# Reading a nanobody interface on a DUF167 protein

A tryptophan on a β-strand is the most distinctive residue of the surface we study here, which also includes neighbouring strands and a helix. The target is a DUF167 domain-containing protein from an unclassified Verrucomicrobium, and the binder is a 119-residue nanobody.

Target sequence: MGDDSVNVACKVTPNARRSEIIGWGADEQGRRVLLVKLAAPALEGKANKELVRFLAEWLGCAKGEVSLLRGDTSRTKLLQVPATAQERLQEV

Starting nanobody: EVQLLESGGGLVQPGGSLRLSCAASGRTFSIVRMAWFRQAPGKERELVSEISSSGSTKYADSVKGRFTISRDNSKNTLYLQMNSLKPEDTAVYYCNAIRSLDYYSPDYWGQGTLVTVSS

Modelled complex:
Amino acid sequence: MGDDSVNVACKVTPNARRSEIIGWGADEQGRRVLLVKLAAPALEGKANKELVRFLAEWLGCAKGEVSLLRGDTSRTKLLQVPATAQERLQEV
Amino acid sequence: EVQLLESGGGLVQPGGSLRLSCAASGRTFSIVRMAWFRQAPGKERELVSEISSSGSTKYADSVKGRFTISRDNSKNTLYLQMNSLKPEDTAVYYCNAIRSLDYYSPDYWGQGTLVTVSS
């Protein structure tokens, strides 16, 4: 169950020239967040769609395997990705 | 439910060496990353070195070429070989482990071992 997927918190910066992963940061609780620039406007639907598309591409998995769980209107978004993505995520 | 216990700290002169150990116990078979952090008085805790389950390593710039991280999976033990020690290396050194990169998965920490580098 939890072994098939992992939750990844992303702190997004919209309106970038290109989408890219910047690195790992921490939230106010000291938990890991992935810092991501997105080539999409700050409008919540567009940024969310680009985040899912970009992460799936970067991780090498299908878009349907990346789910937005929380943060539709927030710059900090919680996503669920396949557990196999941990290898790629360790390399950030 | 991973417990970490550091050892090997102490007082050493500049230019000296120390080897830190961290014994891991409990549910250790799926640890994806182990690391050494350090915290000097009045400073924030900082990453010194980390090693993944695949053996990939990273080092802070300040310790590259002087420190070597290694891991003995048969003993569930993490090591930090510290050579050419400087007064700036004085800190409490903490062992850290992560069983998963999942946002809700906790980091596991040892209690720390003090390293003092002084004339």

Numbering runs sequentially along each chain, without an antibody scheme. All structures and binding changes here are computational predictions, not observations. Each design adds one mutation to the current lead, the best design so far, which is initially the starting nanobody.

## 1. L101->K

Computed against the current lead, L101->K is strongly negative for binding. This CDR3 leucine packs against the target's helix at Q86, L89 and Q90, and its backbone hydrogen-bonds to Q86. Lysine gives no reliable pose, perhaps because a charge suits this partly hydrophobic patch poorly.

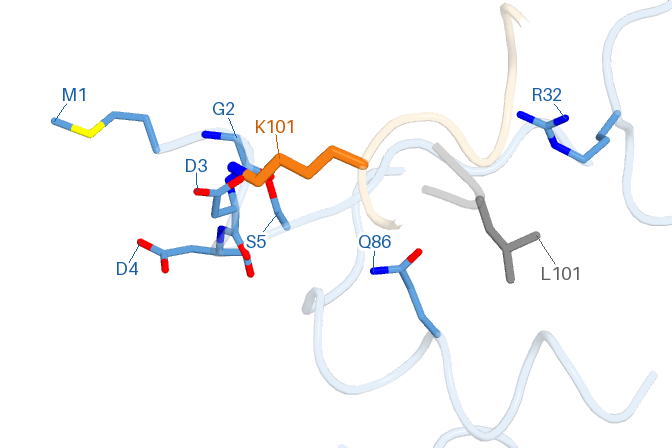
L101->K overlaid on the earlier pose near target R32 and Q86, with the old side chain gray, the new one orange and target residues blue. Dashes in these pictures mark polar contacts in a single prediction; the discussion ignores those that don't recur across predictions.

## 2. S100->G

Carrying S100->G, the nanobody is predicted to be a much weaker binder. The CDR3 serine only grazes target V6 and Q86, so contacts hardly explain why the pose becomes uncertain. Glycine may make the loop too flexible.

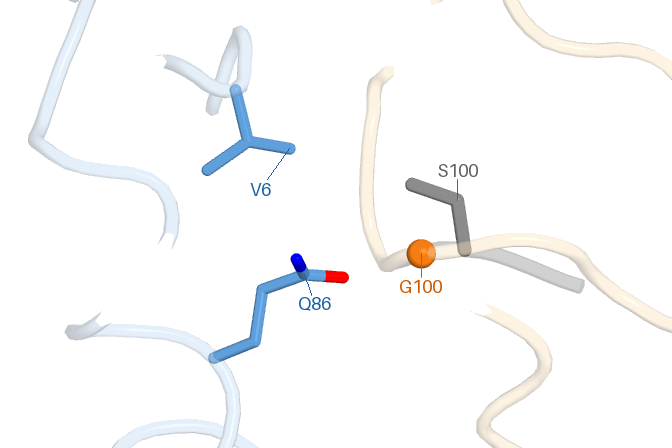
S100->G beside target V6 and Q86.

## 3. D102->E

In the modelled complex, D102->E sharply reduces affinity. The CDR3 aspartate packs on target V6 and N7 and hydrogen-bonds to both the backbone and side chain of N7. Glutamate keeps the charge but has no dependable pose, suggesting that reach matters.

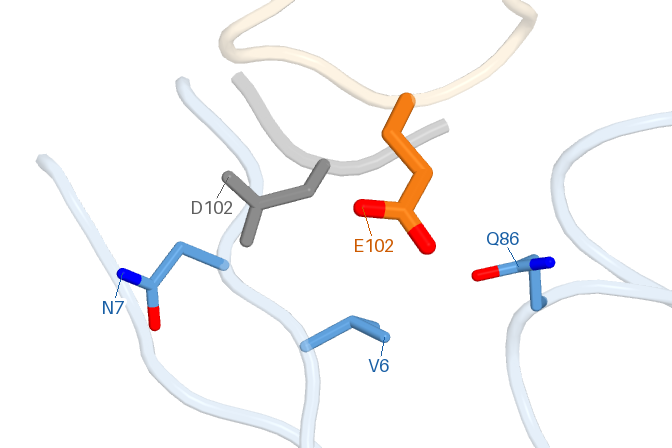
D102->E near target V6, N7 and Q86.

## 4. Y103->E

From what the model says, Y103->E likely diminishes binding. This CDR3 tyrosine pairs backbones with target N7, packs on N7, A9, D27, R31 and L78, and hydrogen-bonds to D27. Glutamate, which cannot be placed with confidence, removes the ring and may be repelled by D27.

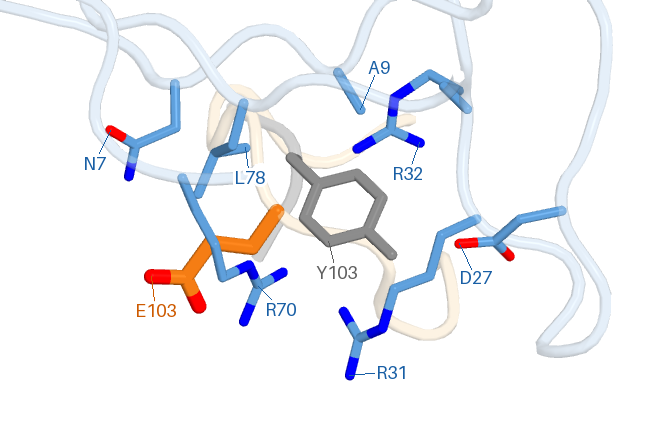
Y103->E overlaid on the earlier pose among target N7, A9, D27, R31 and L78.

## 5. K58->Q

K58->Q computes as positive for binding, and this design becomes the current lead. The CDR2 lysine hydrogen-bonds to the backbone of target V92. In a shifted pose, glutamine instead packs on target G23 and W24 and hydrogen-bonds to the W24 backbone, a good role for a neutral amide.

Binder V32, R33 and F37 gain packing on target Q90, W24 and A26 respectively, while L101 loses its packing on Q86. The benefit may come from this whole rearrangement.

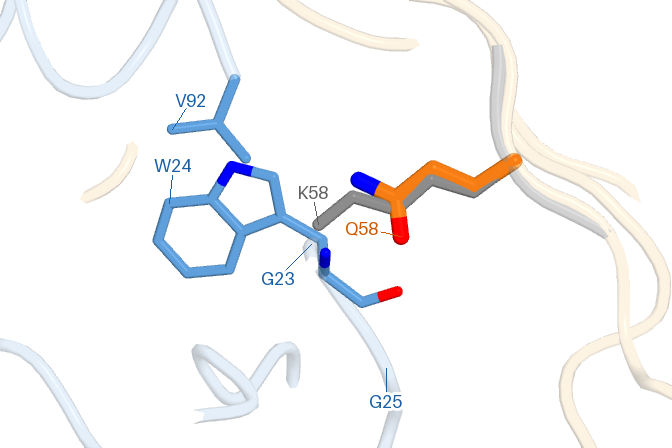
K58->Q with the old binder overlaid on the new pose, near target G23, W24 and V92.

## 6. S52->F

With S52->F, the nanobody is predicted to bind more weakly than the current lead. The CDR2 serine hardly reaches target Q90, whereas phenylalanine packs on W24. New hydrogen bonds to the helix appear, but binder R33 loses W24 and framework F37 loses A26 and G30. The ring seems to displace more than it contributes.

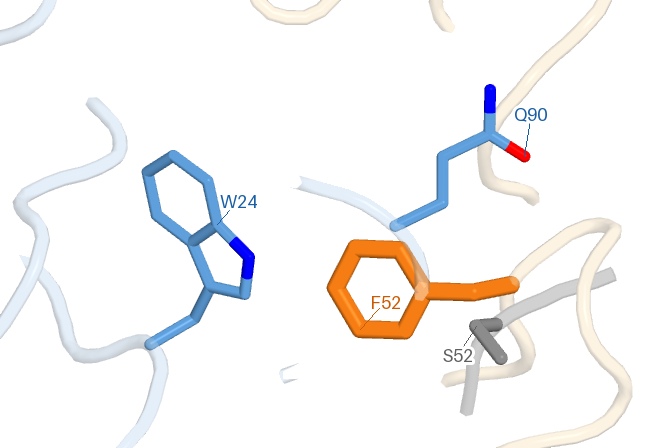
S52->F near target W24 and Q90.

## 7. L101->Y

L101->Y is predicted to enhance affinity greatly, and it joins Q58 in the current lead. Leucine at this point packs on target W24, L89 and Q90. Tyrosine keeps all three, adds packing on Q86, and hydrogen-bonds to Q90 and, through its own backbone, to Q86. A ring with a polar tip plausibly suits this mixed surface.

Binder S52 and S53 also gain hydrogen bonds to Q90, although V32, E50 and Y103 each give up some packing.

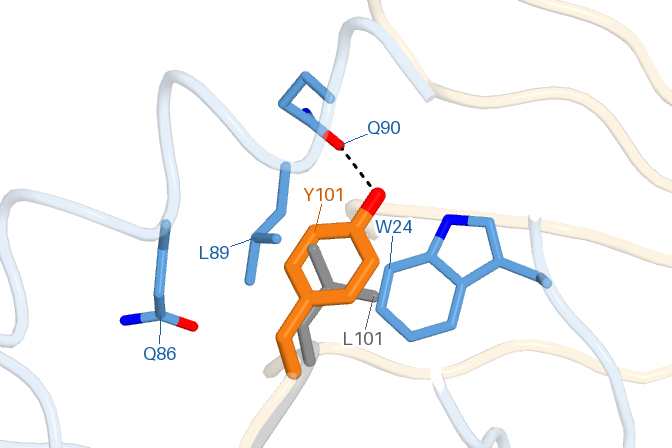
L101->Y among target W24, Q86, L89 and Q90.

## 8. Y103->F

According to the model, Y103->F likely diminishes binding severely. The lead's tyrosine packs on target A9, R31 and L78 and hydrogen-bonds to D27. Phenylalanine lacks only the hydroxyl, yet no convincing pose emerges, which points to the importance of the D27 bond.

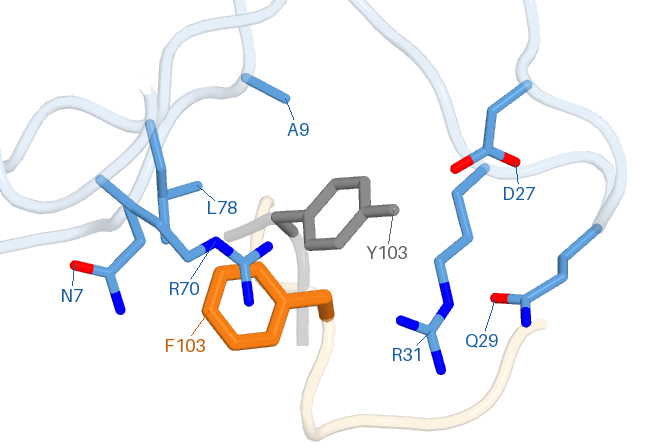
Y103->F overlaid on the earlier pose near target A9, D27, R31 and L78.

## 9. S100->R

Computed against the current lead, S100->R is heavily negative for binding. The serine now hydrogen-bonds to target Q86, while arginine leaves the pose unresolved. Taken with glycine, this suggests that the position needs a small polar side chain.

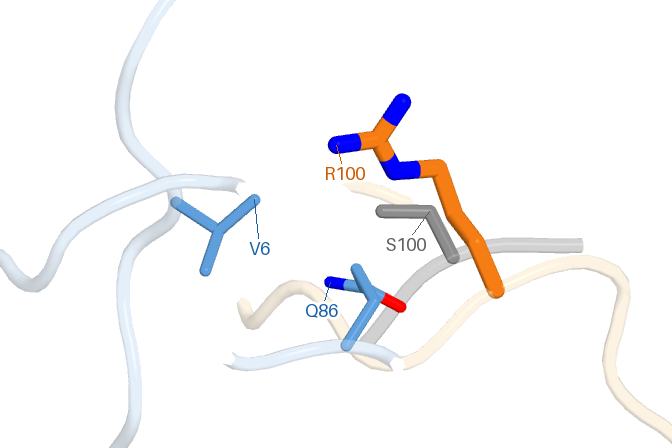
S100->R beside target V6 and Q86.

## 10. D102->N

Carrying D102->N, the nanobody is expected to be a far weaker binder. Aspartate packs on target V6 and hydrogen-bonds to N7's backbone and side chain. Asparagine has a similar size but no trustworthy pose. Together with glutamate, it implies that both the carboxylate and its short reach matter.

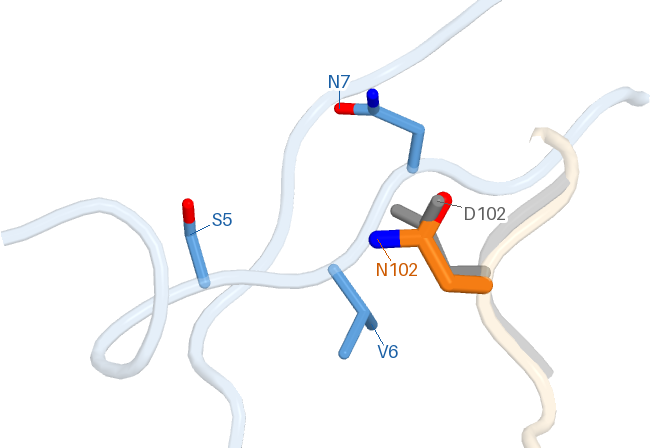
D102->N near target S5, V6 and N7.

## 11. V32->L

For the modelled complex, V32->L is a strongly affinity-reducing mutation. The CDR1 valine just brushes target Q90, and leucine makes no lasting contact. The pose shifts: binder R33 trades W24 and V92 for Q90, and F37 trades A26 for W24 and G25. The larger side chain may act indirectly by moving its neighbours.

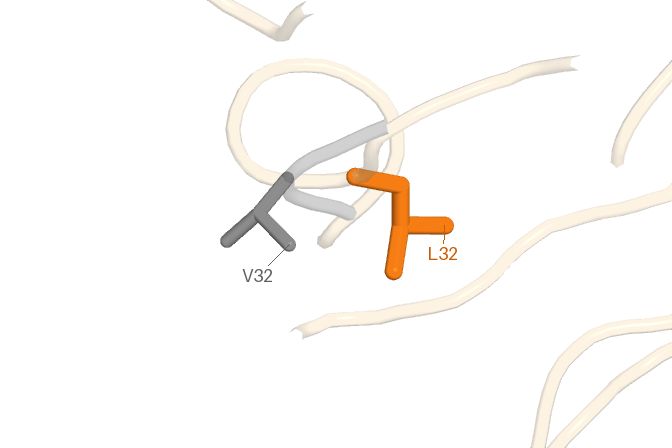
V32->L with the old binder overlaid on the new pose and no target residue close enough to draw.

## 12. Y103->K

The model suggests that Y103->K greatly diminishes binding. Lysine could in principle pair with target D27, the tyrosine's hydrogen-bond partner, but it yields no credible pose. It probably cannot replace the ring's packing on A9, R31 and L78, and R31 may repel it.

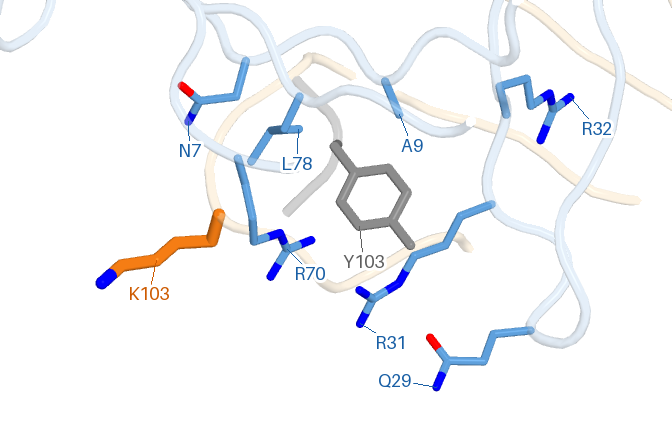
Y103->K overlaid on the earlier pose near target N7, A9, R31 and L78.

## 13. Y101->W

Y101->W computes as strongly negative for binding. Tryptophan retains packing on target W24, L89 and Q90 and the backbone bond to Q86, and it reaches R32. However, it loses the Q90 hydrogen bond and the Q86 packing, while binder R33 loses W24 and V92 and F37 loses A26. The bigger ring appears to fit less well.

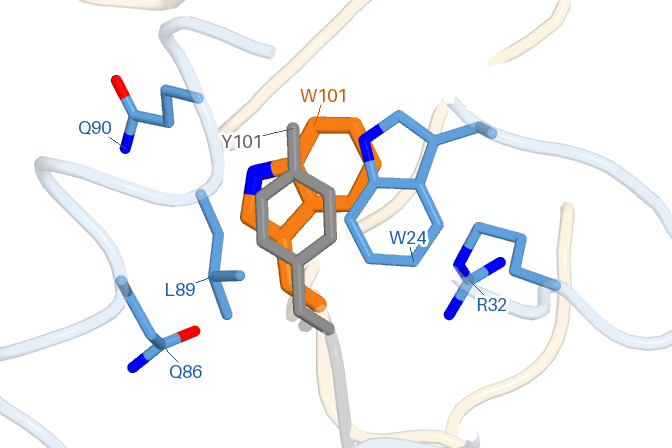
Y101->W among target W24, R32, Q86, L89 and Q90.

## 14. Y104->N

With Y104->N, the nanobody is predicted to be a weaker binder. This CDR3 tyrosine hydrogen-bonds to target R70 and packs on L78. Asparagine, apparently too short for either job, only skims N7 and R31. Binder D102 also loses a bond to N7, and S56 its packing on E91.

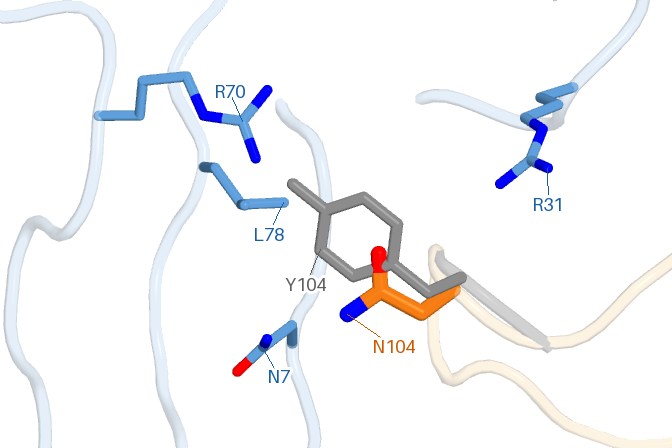
Y104->N near target N7, R31, R70 and L78.

## 15. Y104->I

In the computed complex, Y104->I lowers affinity sharply and leaves the pose in doubt. Isoleucine might pack on target L78, but its side chain cannot hydrogen-bond to R70. Both replacements suggest a need for tyrosine's combination of reach, ring and hydroxyl.

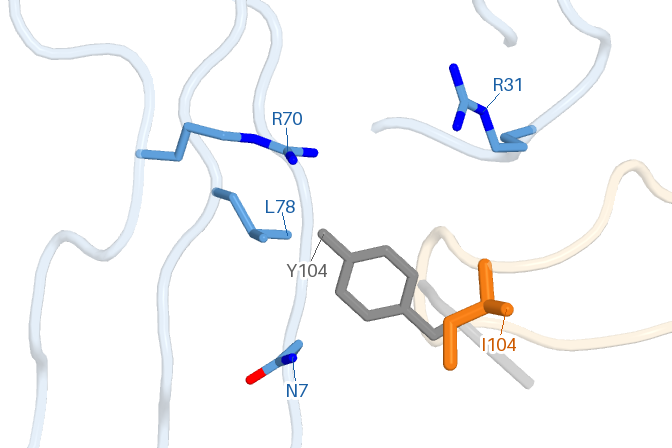
Y104->I near target N7, R31, R70 and L78.

## 16. V32->I

From what the model says, V32->I likely weakens binding. Where valine scarcely meets target Q90, isoleucine forms a hydrogen bond to it through its own backbone. Binder E50 and Y103 regain some packing, but S52 loses Q90 and S56 its packing on E91. As with leucine, extra bulk seems to disturb nearby contacts.

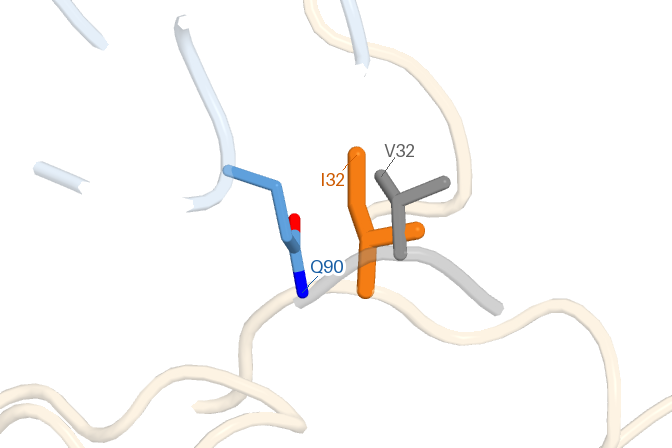
V32->I beside target Q90.

## 17. Y103->E

Computed on the current lead, which now carries Q58 and Y101, Y103->E is strongly negative for binding. Again there is no reliable pose. Losing the ring against target A9, R31 and L78 while bringing an acid toward D27 remains the likely explanation.

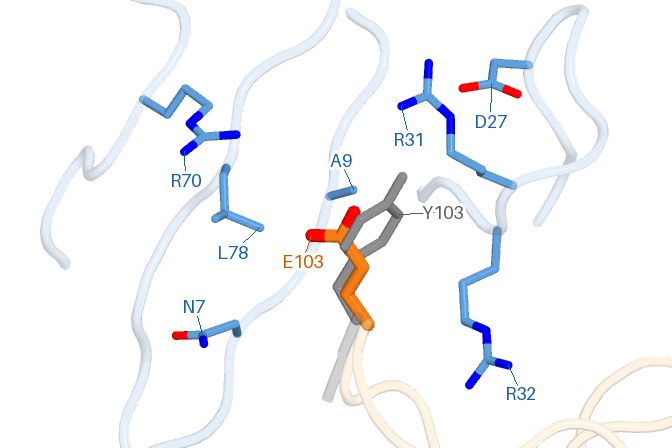
Y103->E beside target N7, A9, D27, R31 and L78.

## What this target wants

The best design carries K58->Q and L101->Y. It has a confidently modelled interface and is predicted to bind far better than the starting nanobody.

Final nanobody: EVQLLESGGGLVQPGGSLRLSCAASGRTFSIVRMAWFRQAPGKERELVSEISSSGSTQYADSVKGRFTISRDNSKNTLYLQMNSLKPEDTAVYYCNAIRSYDYYSPDYWGQGTLVTVSS

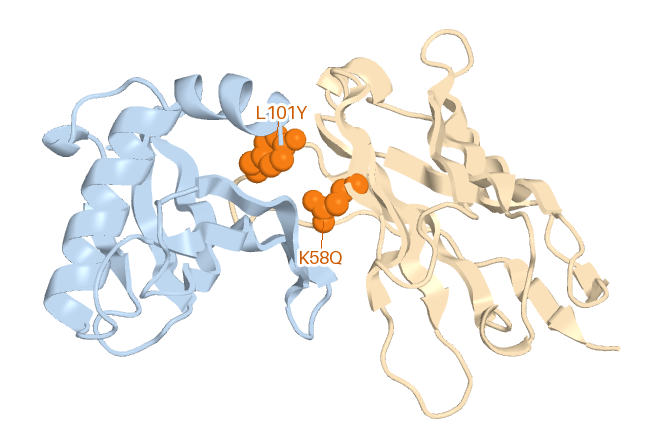
The final complex, with the target pale blue, the binder pale orange and the mutated side chains as orange spheres.

The predictions favor a closely fitted CDR3. Binder position 100 takes a small hydrogen-bonding serine beside target Q86, and 101 takes a tyrosine spanning W24 and the helix. Position 102 needs a short acid at target N7. Positions 103 and 104 prefer tyrosines, which pack on target L78 and hydrogen-bond to D27 and R70 respectively.

Outside CDR3, the predictions favor glutamine at binder 58, against the backbone of target W24, with valine at 32 and serine at 52. Binder R33 and F37 pack on the W24 and A26 region, and E50 and D107 form salt bridges with target R32, although no design mutates these four.

The changes to avoid, by these predictions, are added bulk at 32, 52 or 100, glycine at 100, lysine or tryptophan at 101, and charged replacements at 103. Even conservative swaps at 102 and 103 fare badly, and a new contact seems to offer little when it costs the neighbouring residues theirs.